The starting design is a helical minibinder of 64 residues, set against Pal, the peptidoglycan-associated lipoprotein, from Verrucomicrobiota.

Target sequence: MGEYALSDVDGLPADGDRSVVDPVYFAYDSSQVNPEEAGKVEKVAELLNKNKWQGVIVEGHTDERGSREYNLALGERRALAVRDYLISLGVDPSKIQTKSYGEEMPDNMGHDESAWRANRRAVFAMY

Starting design: SRREAEEIAEAARNIIQAFPEKAEELLEKFVEGYTAVLPEEEKPEARRVYREILEQLLAEWRAQ

This is the structural model for those sequences.
């Protein structure tokens, strides 16, 4: 029964599909979900509440400005803000994981405002 | 307990700051979701405690 290789052959948790709903974007040094971004979070909640997906990983990111440690924490706060809104929309908390990448996984490698805007985000990985 | 209270307070601040006009509705649903995993007999007391925390934070936000 337990030899169906849960520990050996079973892969790590699914990485998820990041193409289902676009990222939530944030202002500089902010973890506030702006109202104009709320529709993205509401769409994720709808998808999870229909039971077509097992869950979501909310991945927080920052631009490069500031210390690595500060940005790890800021990314976490961004992911948690999105999670909290999902819960307020009726999503089962057990379906939501959060992760912060800080500044380490930029979407845009540039060093100007357009790059920084693209990097200040929370990404939805649906699985 | 203290960690749970801090988590609830942080969540409340996030919701209130983002959606102040809808905060009461969103916070009520948040409490329901956050406590849903508890045994049914524990839910009323947990929800009462968490609602008191959220009402205080909402009042503080409105006073500034």
């Amino acid at each position: 029964m337990g030899e169906y290789a849960l520990s050996d052959v079973d892969g790590l948790p699914a990485d998820g599909d990041r193409s289902v709903v676009d990222p939530v974007y944030f202002a500089y040094d902010s973890s506030q979900v702006n109202p104009e971004e709320a529709g993205k979070v509401e769409k994720v909640a709808e998808l999870l509440n229909k039971n077509k997906w097992q869950g979501v990983i909310v991945e927080g990111h920052t631009d490069e400005r500031g210390s690595r440690e500060y940005n790890l924490a800021l990314g976490e706060r961004r992911a948690l803000a999105v999670r909290d809104y999902l819960i307020s929309l009726g999503v089962d908390p057990s379906k939501i994981q959060t992760k912060s990448y800080g500044e380490e996984m930029p979407d845009n490698m540039g060093h100007d405002e357009s790059a920084w805007r693209a990097n200040r985000r929370a990404v939805f990985a649906m699985y | 307990s203290r960690r749970e209270a801090e988590e609830i307070a942080e969540a409340a601040r996030n919701i209130i700051q983002a959606f102040p006009e809808k905060a009461e509705e969103l916070l009520e649903k948040f409490v329901e979701g956050y406590t849903a995993v508890l045994p049914e007999e524990e839910k009323p007391e947990a929800r009462r405690v968490y609602r008191e925390i959220l009402e205080q934070l909402l009042a503080e936000w409105r006073a500034q």

The binder's first two helices lie against the Pal helix that carries Asp84, Tyr85, Ile87 and Ser88. From helix 1, Ala11 meets Asp84 and Gln17 reaches the target's loop residue Gln32. From helix 2, Leu26, Lys29 and Phe30 gather around Ser88. In the loop between them, the binder's Phe19 rests among Pal's Pro35, Ala38 and Tyr85.

All structures and binding effects here are model predictions, and experiments might show something different. Each step is compared with the parent, the best design so far.

Problem: Does binding get better or worse with isoleucine 15 to lysine plus phenylalanine 30 to arginine?

Solution: Much worse, the model predicts, and it cannot place the binder reliably. In the parent, Ile15 grazes Pal's Asp84 and Ser88, while Phe30 lies across those residues and Ile87. Putting flexible, charged side chains into this greasy part of the binder probably disrupts the fit, though either substitution could be responsible.

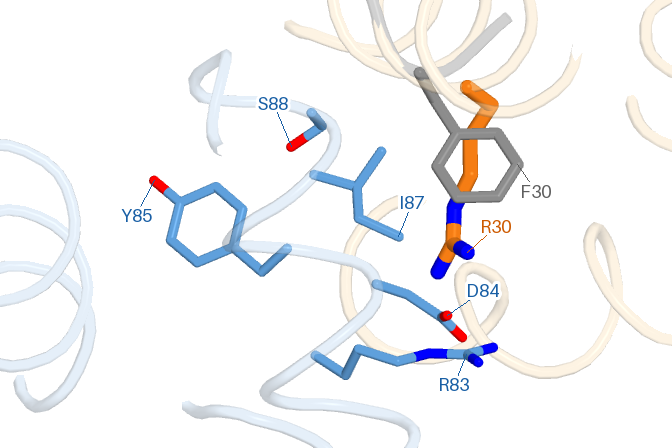
Phenylalanine 30 to arginine, overlaid on the parent's pose near Pal's Asp84, Ile87 and Ser88, with the old side chain gray, the new one orange and target residues blue. Here and below, any dashes link polar atoms that lie close in one sampled model; the text counts only contacts that most of the models share.

Problem: Does phenylalanine 19 to tyrosine strengthen binding?

Solution: No, predicted binding gets weaker, and the pose becomes uncertain. Tyrosine adds only a hydroxyl, but the largely nonpolar niche formed by Pal's Pro35, Ala38 and Tyr85 may offer it neither room nor a partner.

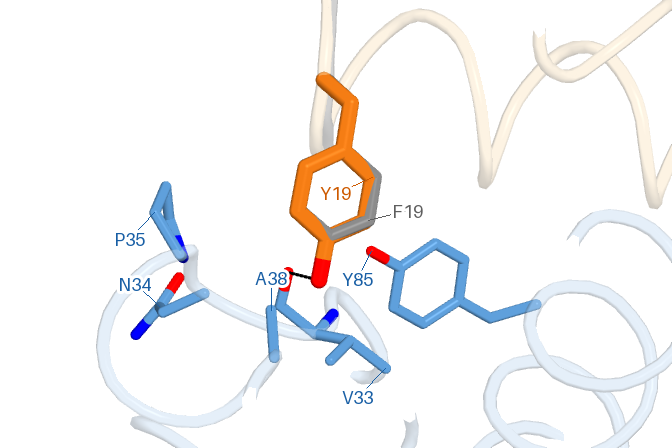
Phenylalanine 19 to tyrosine, with Pal's Pro35, Ala38 and Tyr85.

Problem: What's the verdict on glutamate 10 to histidine plus glycine 33 to valine?

Solution: Favorable, with much stronger predicted binding. On helix 2, Gly33 hardly reaches Pal's Ile87 and Pro93, whereas valine settles against both and against Gly90. The binder's Lys29 also gains contact with Gly90. Position 10 merely trades a faint touch on Arg77 for one on Asp84, so valine covering a nonpolar patch is the likelier explanation. Both substitutions go into the new parent.

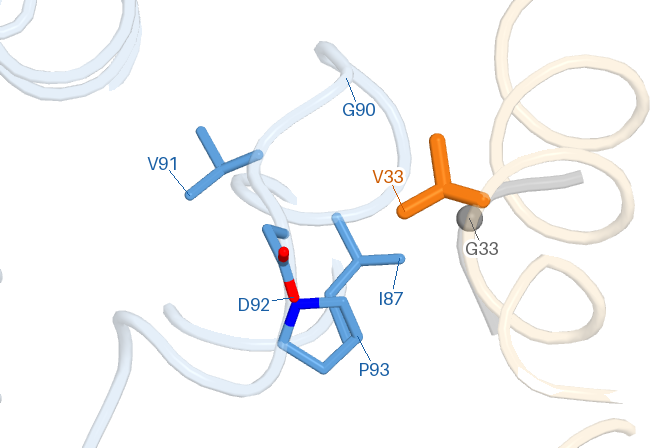
Glycine 33 to valine, with Pal's Ile87, Gly90 and Pro93.

Problem: What's the effect of lysine 22 to methionine plus valine 33 to histidine?

Solution: Negative, with a large predicted loss and no dependable pose. Methionine cannot keep Lys22's salt bridge to Pal's Glu42, and histidine brings a larger, polar ring to the patch at Ile87 and Pro93. Either could do the damage.

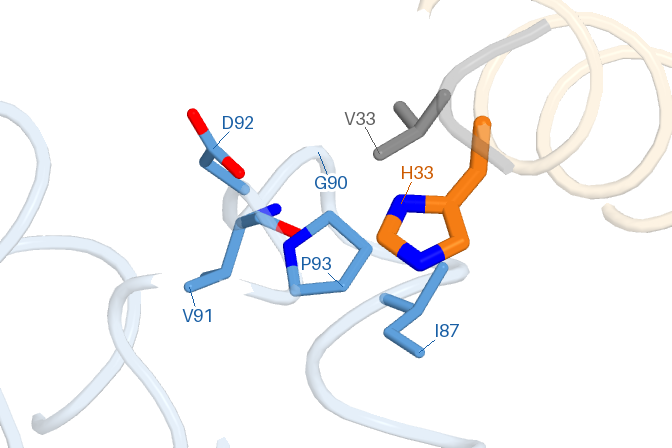
Valine 33 to histidine, overlaid on the parent's pose near Pal's Ile87, Gly90 and Pro93.

Problem: Is binding better or worse with phenylalanine 19 to valine?

Solution: Most likely far worse. In this parent, Phe19 touches Pal's Val33, Ala38 and Tyr85, but the shorter valine reaches only Tyr85. New contacts from the binder's Ile15 to Ser88, and from its Ala18 to Pal's Val33, do not compensate. Being hydrophobic seems insufficient without the ring's reach.

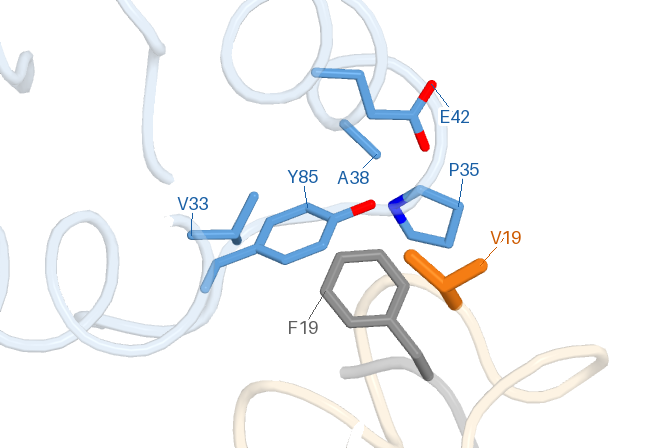
Phenylalanine 19 to valine, with Pal's Val33, Ala38 and Tyr85.

Problem: Do lysine 29 to arginine and valine 33 to glycine together tighten binding?

Solution: No, modelled binding weakens sharply. Arg29 stays on Pal's Ser88 and exchanges Gly90 for Leu89, hydrogen bonding to its backbone. Gly33, however, only skims Ile87 and Pro93, and the binder's Asn14 loses its hydrogen bond to Asp84. Removing the valine plausibly hurts, but arginine's own effect cannot be separated.

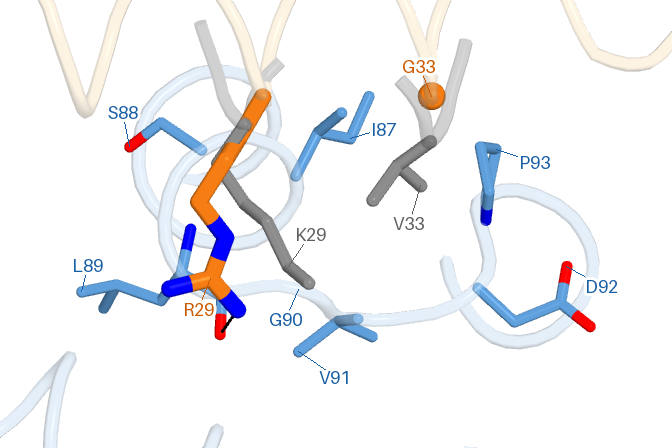
Lysine 29 to arginine and valine 33 to glycine, with Pal's Ile87, Ser88, Leu89 and Pro93.

Problem: What's the verdict on glutamine 17 to glutamate plus phenylalanine 30 to tyrosine?

Solution: Indifferent, with no real predicted change. Glu17 keeps the backbone hydrogen bond to Pal's Gln32, which needs no particular side chain, and adds some packing there. Tyr30 covers Asp84, Ile87 and Ser88 just as phenylalanine does, suggesting that this site has room for a hydroxyl. The parent stays.

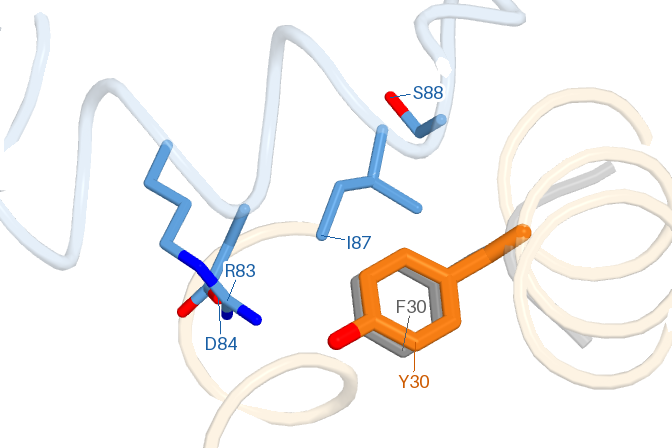
Phenylalanine 30 to tyrosine, with Pal's Asp84, Ile87 and Ser88.

Problem: How do asparagine 14 to methionine and lysine 22 to leucine affect binding?

Solution: Negatively, and the predicted drop is large, with the binder's placement in doubt. Asn14 sits against Pal's Ala81 and hydrogen bonds to Asp84, while Lys22 pairs with Glu42. The nonpolar replacements can supply neither polar link, though their individual costs are unknown.

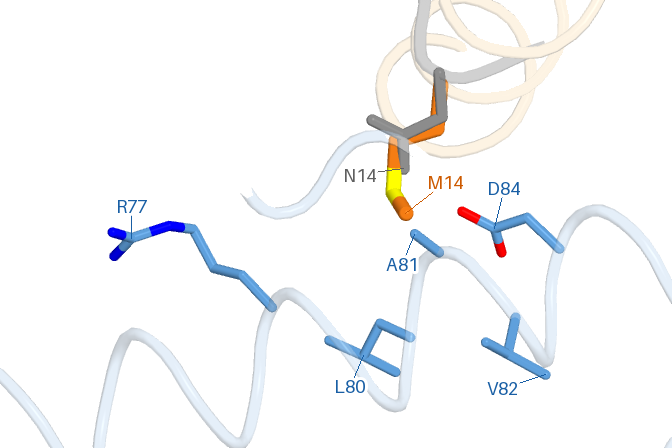
Asparagine 14 to methionine, overlaid on the parent's pose near Pal's Leu80, Ala81 and Asp84.

Problem: Does binding get better or worse with leucine 54 to alanine?

Solution: Better, according to the prediction. Position 54 is on the binder's third helix, and neither side chain makes lasting contact with Pal, so the contacts do not explain the gain. Ala54 is carried forward.

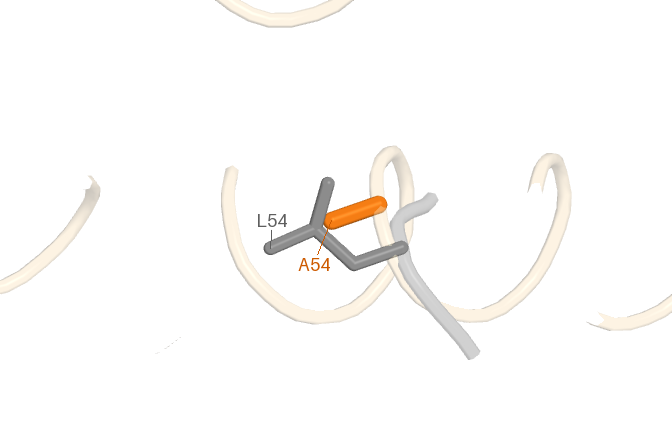
Leucine 54 to alanine, with no target residue near enough to draw.

Problem: Does asparagine 14 to serine strengthen binding?

Solution: No, it is predicted to weaken binding greatly, leaving no convincing pose. Serine is polar but shorter, and may be unable to touch Pal's Ala81 while bonding to Asp84. Together with the methionine variant, this suggests that both length and hydrogen bonding matter here.

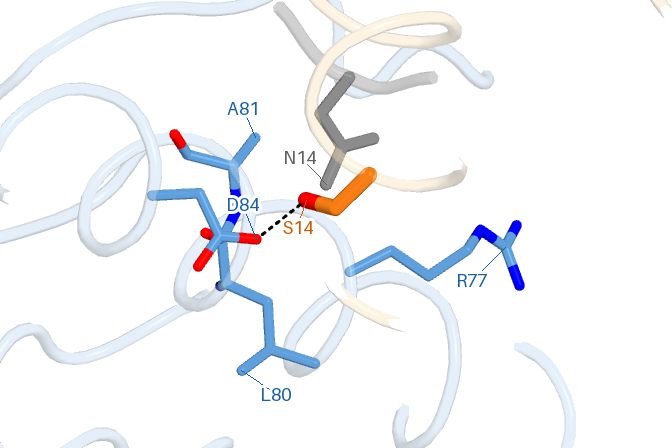
Asparagine 14 to serine, with Pal's Leu80, Ala81 and Asp84.

Problem: What's the verdict on phenylalanine 19 to methionine?

Solution: Unfavorable, with much weaker computed binding and an unsettled pose. Methionine is long and hydrophobic, but its flexible chain probably cannot match a flat, rigid ring among Pal's Val33, Ala38 and Tyr85.

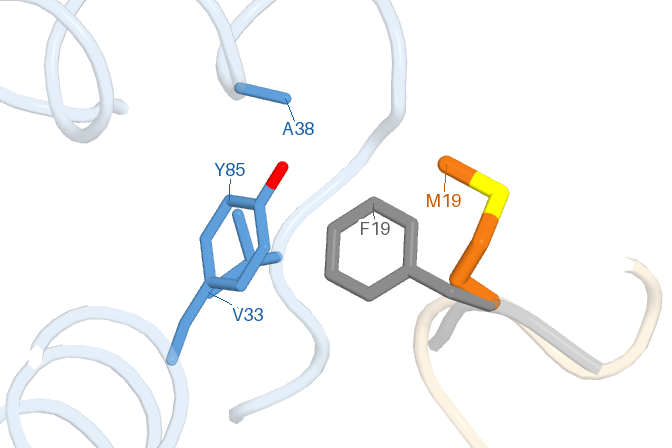
Phenylalanine 19 to methionine, overlaid on the parent's pose near Pal's Val33, Ala38 and Tyr85.

Problem: What's the effect of histidine 10 to glutamate plus alanine 18 to serine?

Solution: Positive, the model says. Ala18, at the end of helix 1, only brushes Pal's Gln32 and Val33. Serine nestles against that valine and hydrogen bonds to its backbone, a natural job for a small hydroxyl beside a loop. Position 10 gives up Leu80 for a light touch on Asp84. Elsewhere on the binder, Ile15 closes onto Asp84 and Lys29 leaves Gly90. The new hydrogen bond is a plausible source of the gain, though it is not tested alone. Both substitutions are kept.

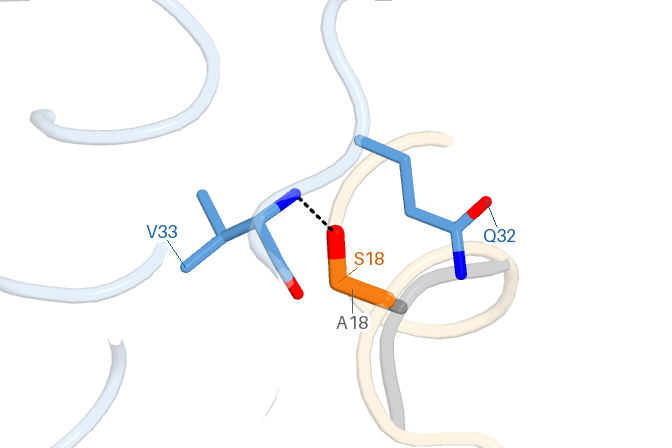
Alanine 18 to serine, with Pal's Gln32 and Val33.

Problem: Is binding better or worse with lysine 29 to alanine?

Solution: Most likely much worse. Lys29 lies against Pal's Ser88, but the variant docks differently, with Ala29 beside Glu69. The lysine's long side chain may help hold helix 2 in place.

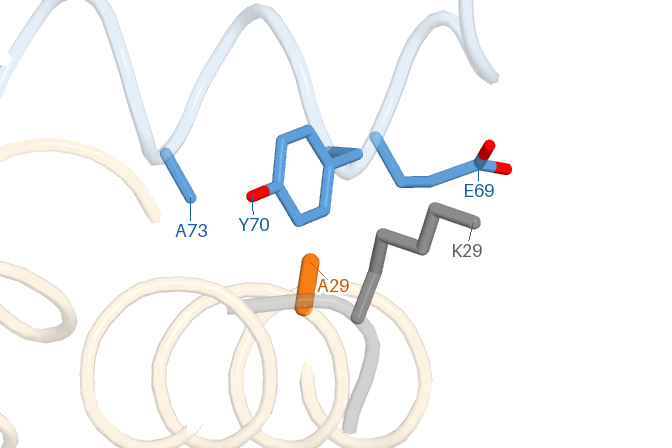
Lysine 29 to alanine, with the two binders overlaid and Pal's Glu69, Tyr70 and Ala73 drawn.

Problem: Do phenylalanine 19 to aspartate and leucine 26 to tyrosine together strengthen binding?

Solution: No, expected binding falls steeply, and the model finds no firm placement. Aspartate puts a charge into the niche by Pal's Val33 and Ala38, while tyrosine may crowd the space Leu26 occupies against Tyr85 and Ser88. Earlier results make position 19 a sufficient suspect, so this says little about position 26.

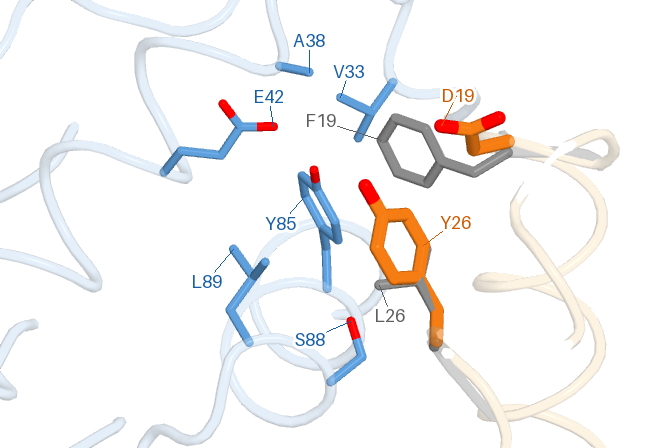
Phenylalanine 19 to aspartate and leucine 26 to tyrosine, overlaid on the parent's pose near Pal's Ala38, Tyr85 and Ser88.

Problem: What's the verdict on lysine 29 to isoleucine plus phenylalanine 30 to leucine?

Solution: Unfavorable, with far weaker predicted binding. Ile29 still meets Pal's Ser88, but Leu30 keeps only Ile87, letting go of Asp84 and Ser88. The binder shifts, and its Gln17 loses the backbone hydrogen bond to Gln32. A broad ring may be needed to span this helix face, though isoleucine could share the blame.

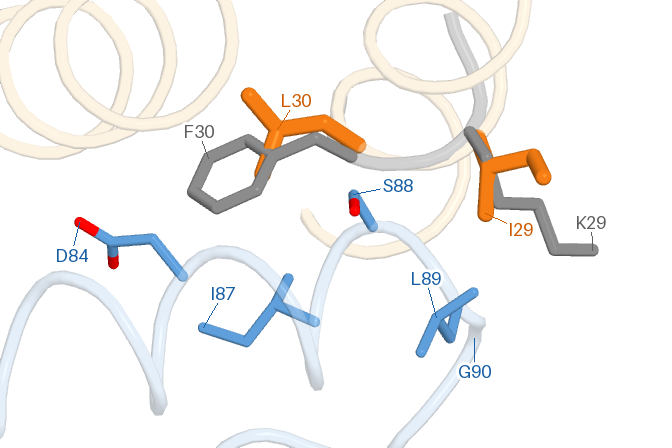
Lysine 29 to isoleucine and phenylalanine 30 to leucine, with Pal's Asp84, Ile87 and Ser88.

Problem: What's the effect of serine 18 to arginine plus valine 33 to glycine?

Solution: Negative, strongly so in the model, and the pose is unreliable. Arginine replaces the small side chain bonded to the backbone of Pal's Val33, while glycine removes the binder's cover over Ile87, Gly90 and Pro93. Both ends of the interface are disturbed at once.

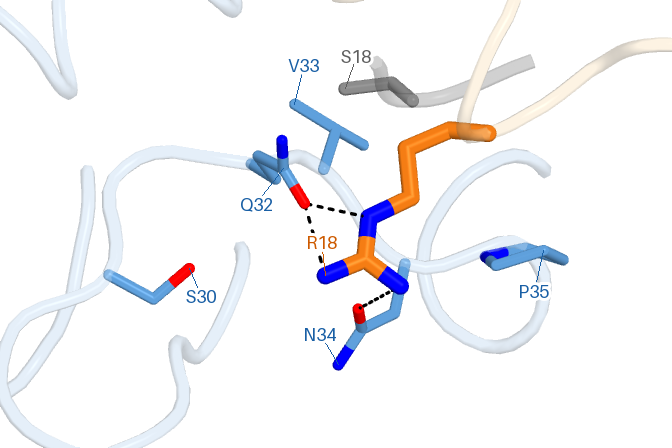
Serine 18 to arginine, with Pal's Gln32, Val33 and Asn34.

Problem: Does binding get better or worse with serine 18 to arginine plus glutamine 56 to glutamate?

Solution: Far worse, by prediction, again without a trustworthy pose. Gln56, on helix 3, has no stable contact with Pal, so suspicion falls on arginine being too bulky beside the target's Val33. That remains an inference, since position 54 shows that distant substitutions can matter.

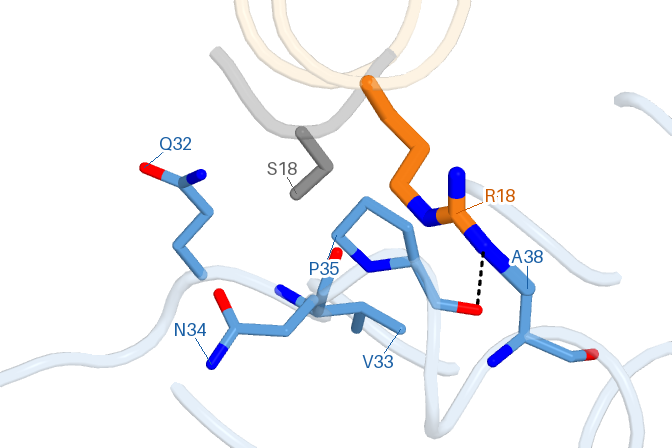
Serine 18 to arginine, with Pal's Gln32, Val33 and Pro35.

Problem: Does phenylalanine 19 to asparagine strengthen binding?

Solution: No, predicted binding is much weaker, and where the binder sits is unclear. A small polar amide seems a poor replacement for the ring against Pal's Val33, Ala38 and Tyr85.

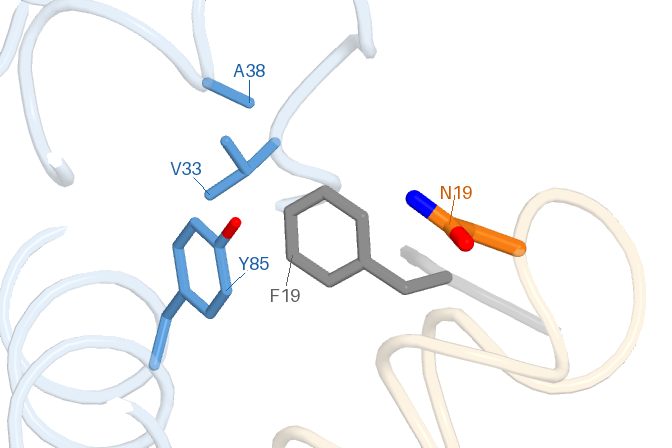
Phenylalanine 19 to asparagine, overlaid on the parent's pose near Pal's Val33, Ala38 and Tyr85.

The best design overall is the parent that emerges from the step introducing Ser18. It differs from the start by alanine 18 to serine, glycine 33 to valine and leucine 54 to alanine, with position 10 back at glutamate. Its predicted binding is far better than the start's, and its interface is modelled with confidence.

Final design: SRREAEEIAEAARNIIQSFPEKAEELLEKFVEVYTAVLPEEEKPEARRVYREIAEQLLAEWRAQ

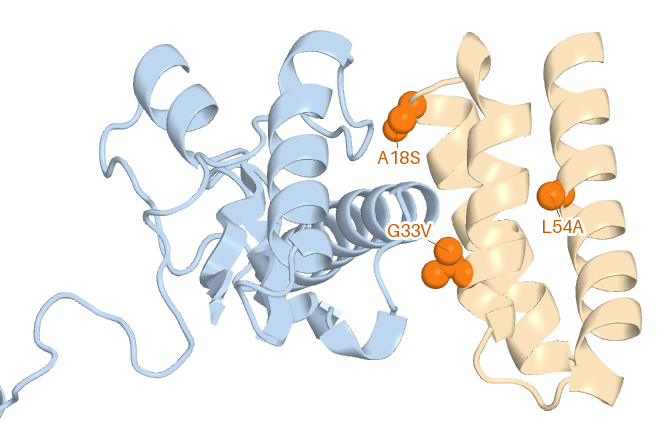
The final complex, with Pal pale blue, the binder pale orange and side chains that differ from the start as orange spheres.

So what does Pal want from a binder? The predictions favor nonpolar side chains that closely match its surface. Phe19 belongs among the target's Val33, Ala38 and Tyr85, where every replacement tried fares worse. Position 30 appears to need an aromatic ring, phenylalanine or tyrosine, across Asp84, Ile87 and Ser88. A compact valine at binder position 33 covers Ile87, Gly90 and Pro93. Leu26 and the long chain of Lys29 support the fit around Ser88, while Ala11 and Ile15 meet Asp84.

The predictions also favor well-placed hydrogen bonds: Asn14 to Pal's Asp84, a small Ser18 to the backbone of Pal's Val33, and the backbone of position 17 to Gln32. Lys22 seems worth keeping near Glu42, although it is never changed alone and its salt bridge is not among the final contacts. Ala54 helps for reasons the interface does not reveal. The models argue against shortening Asn14 or Lys29 and against swapping out Phe19. With less certainty, they also discourage bulk at position 18, arginine or leucine at 30, and glycine or histidine at 33.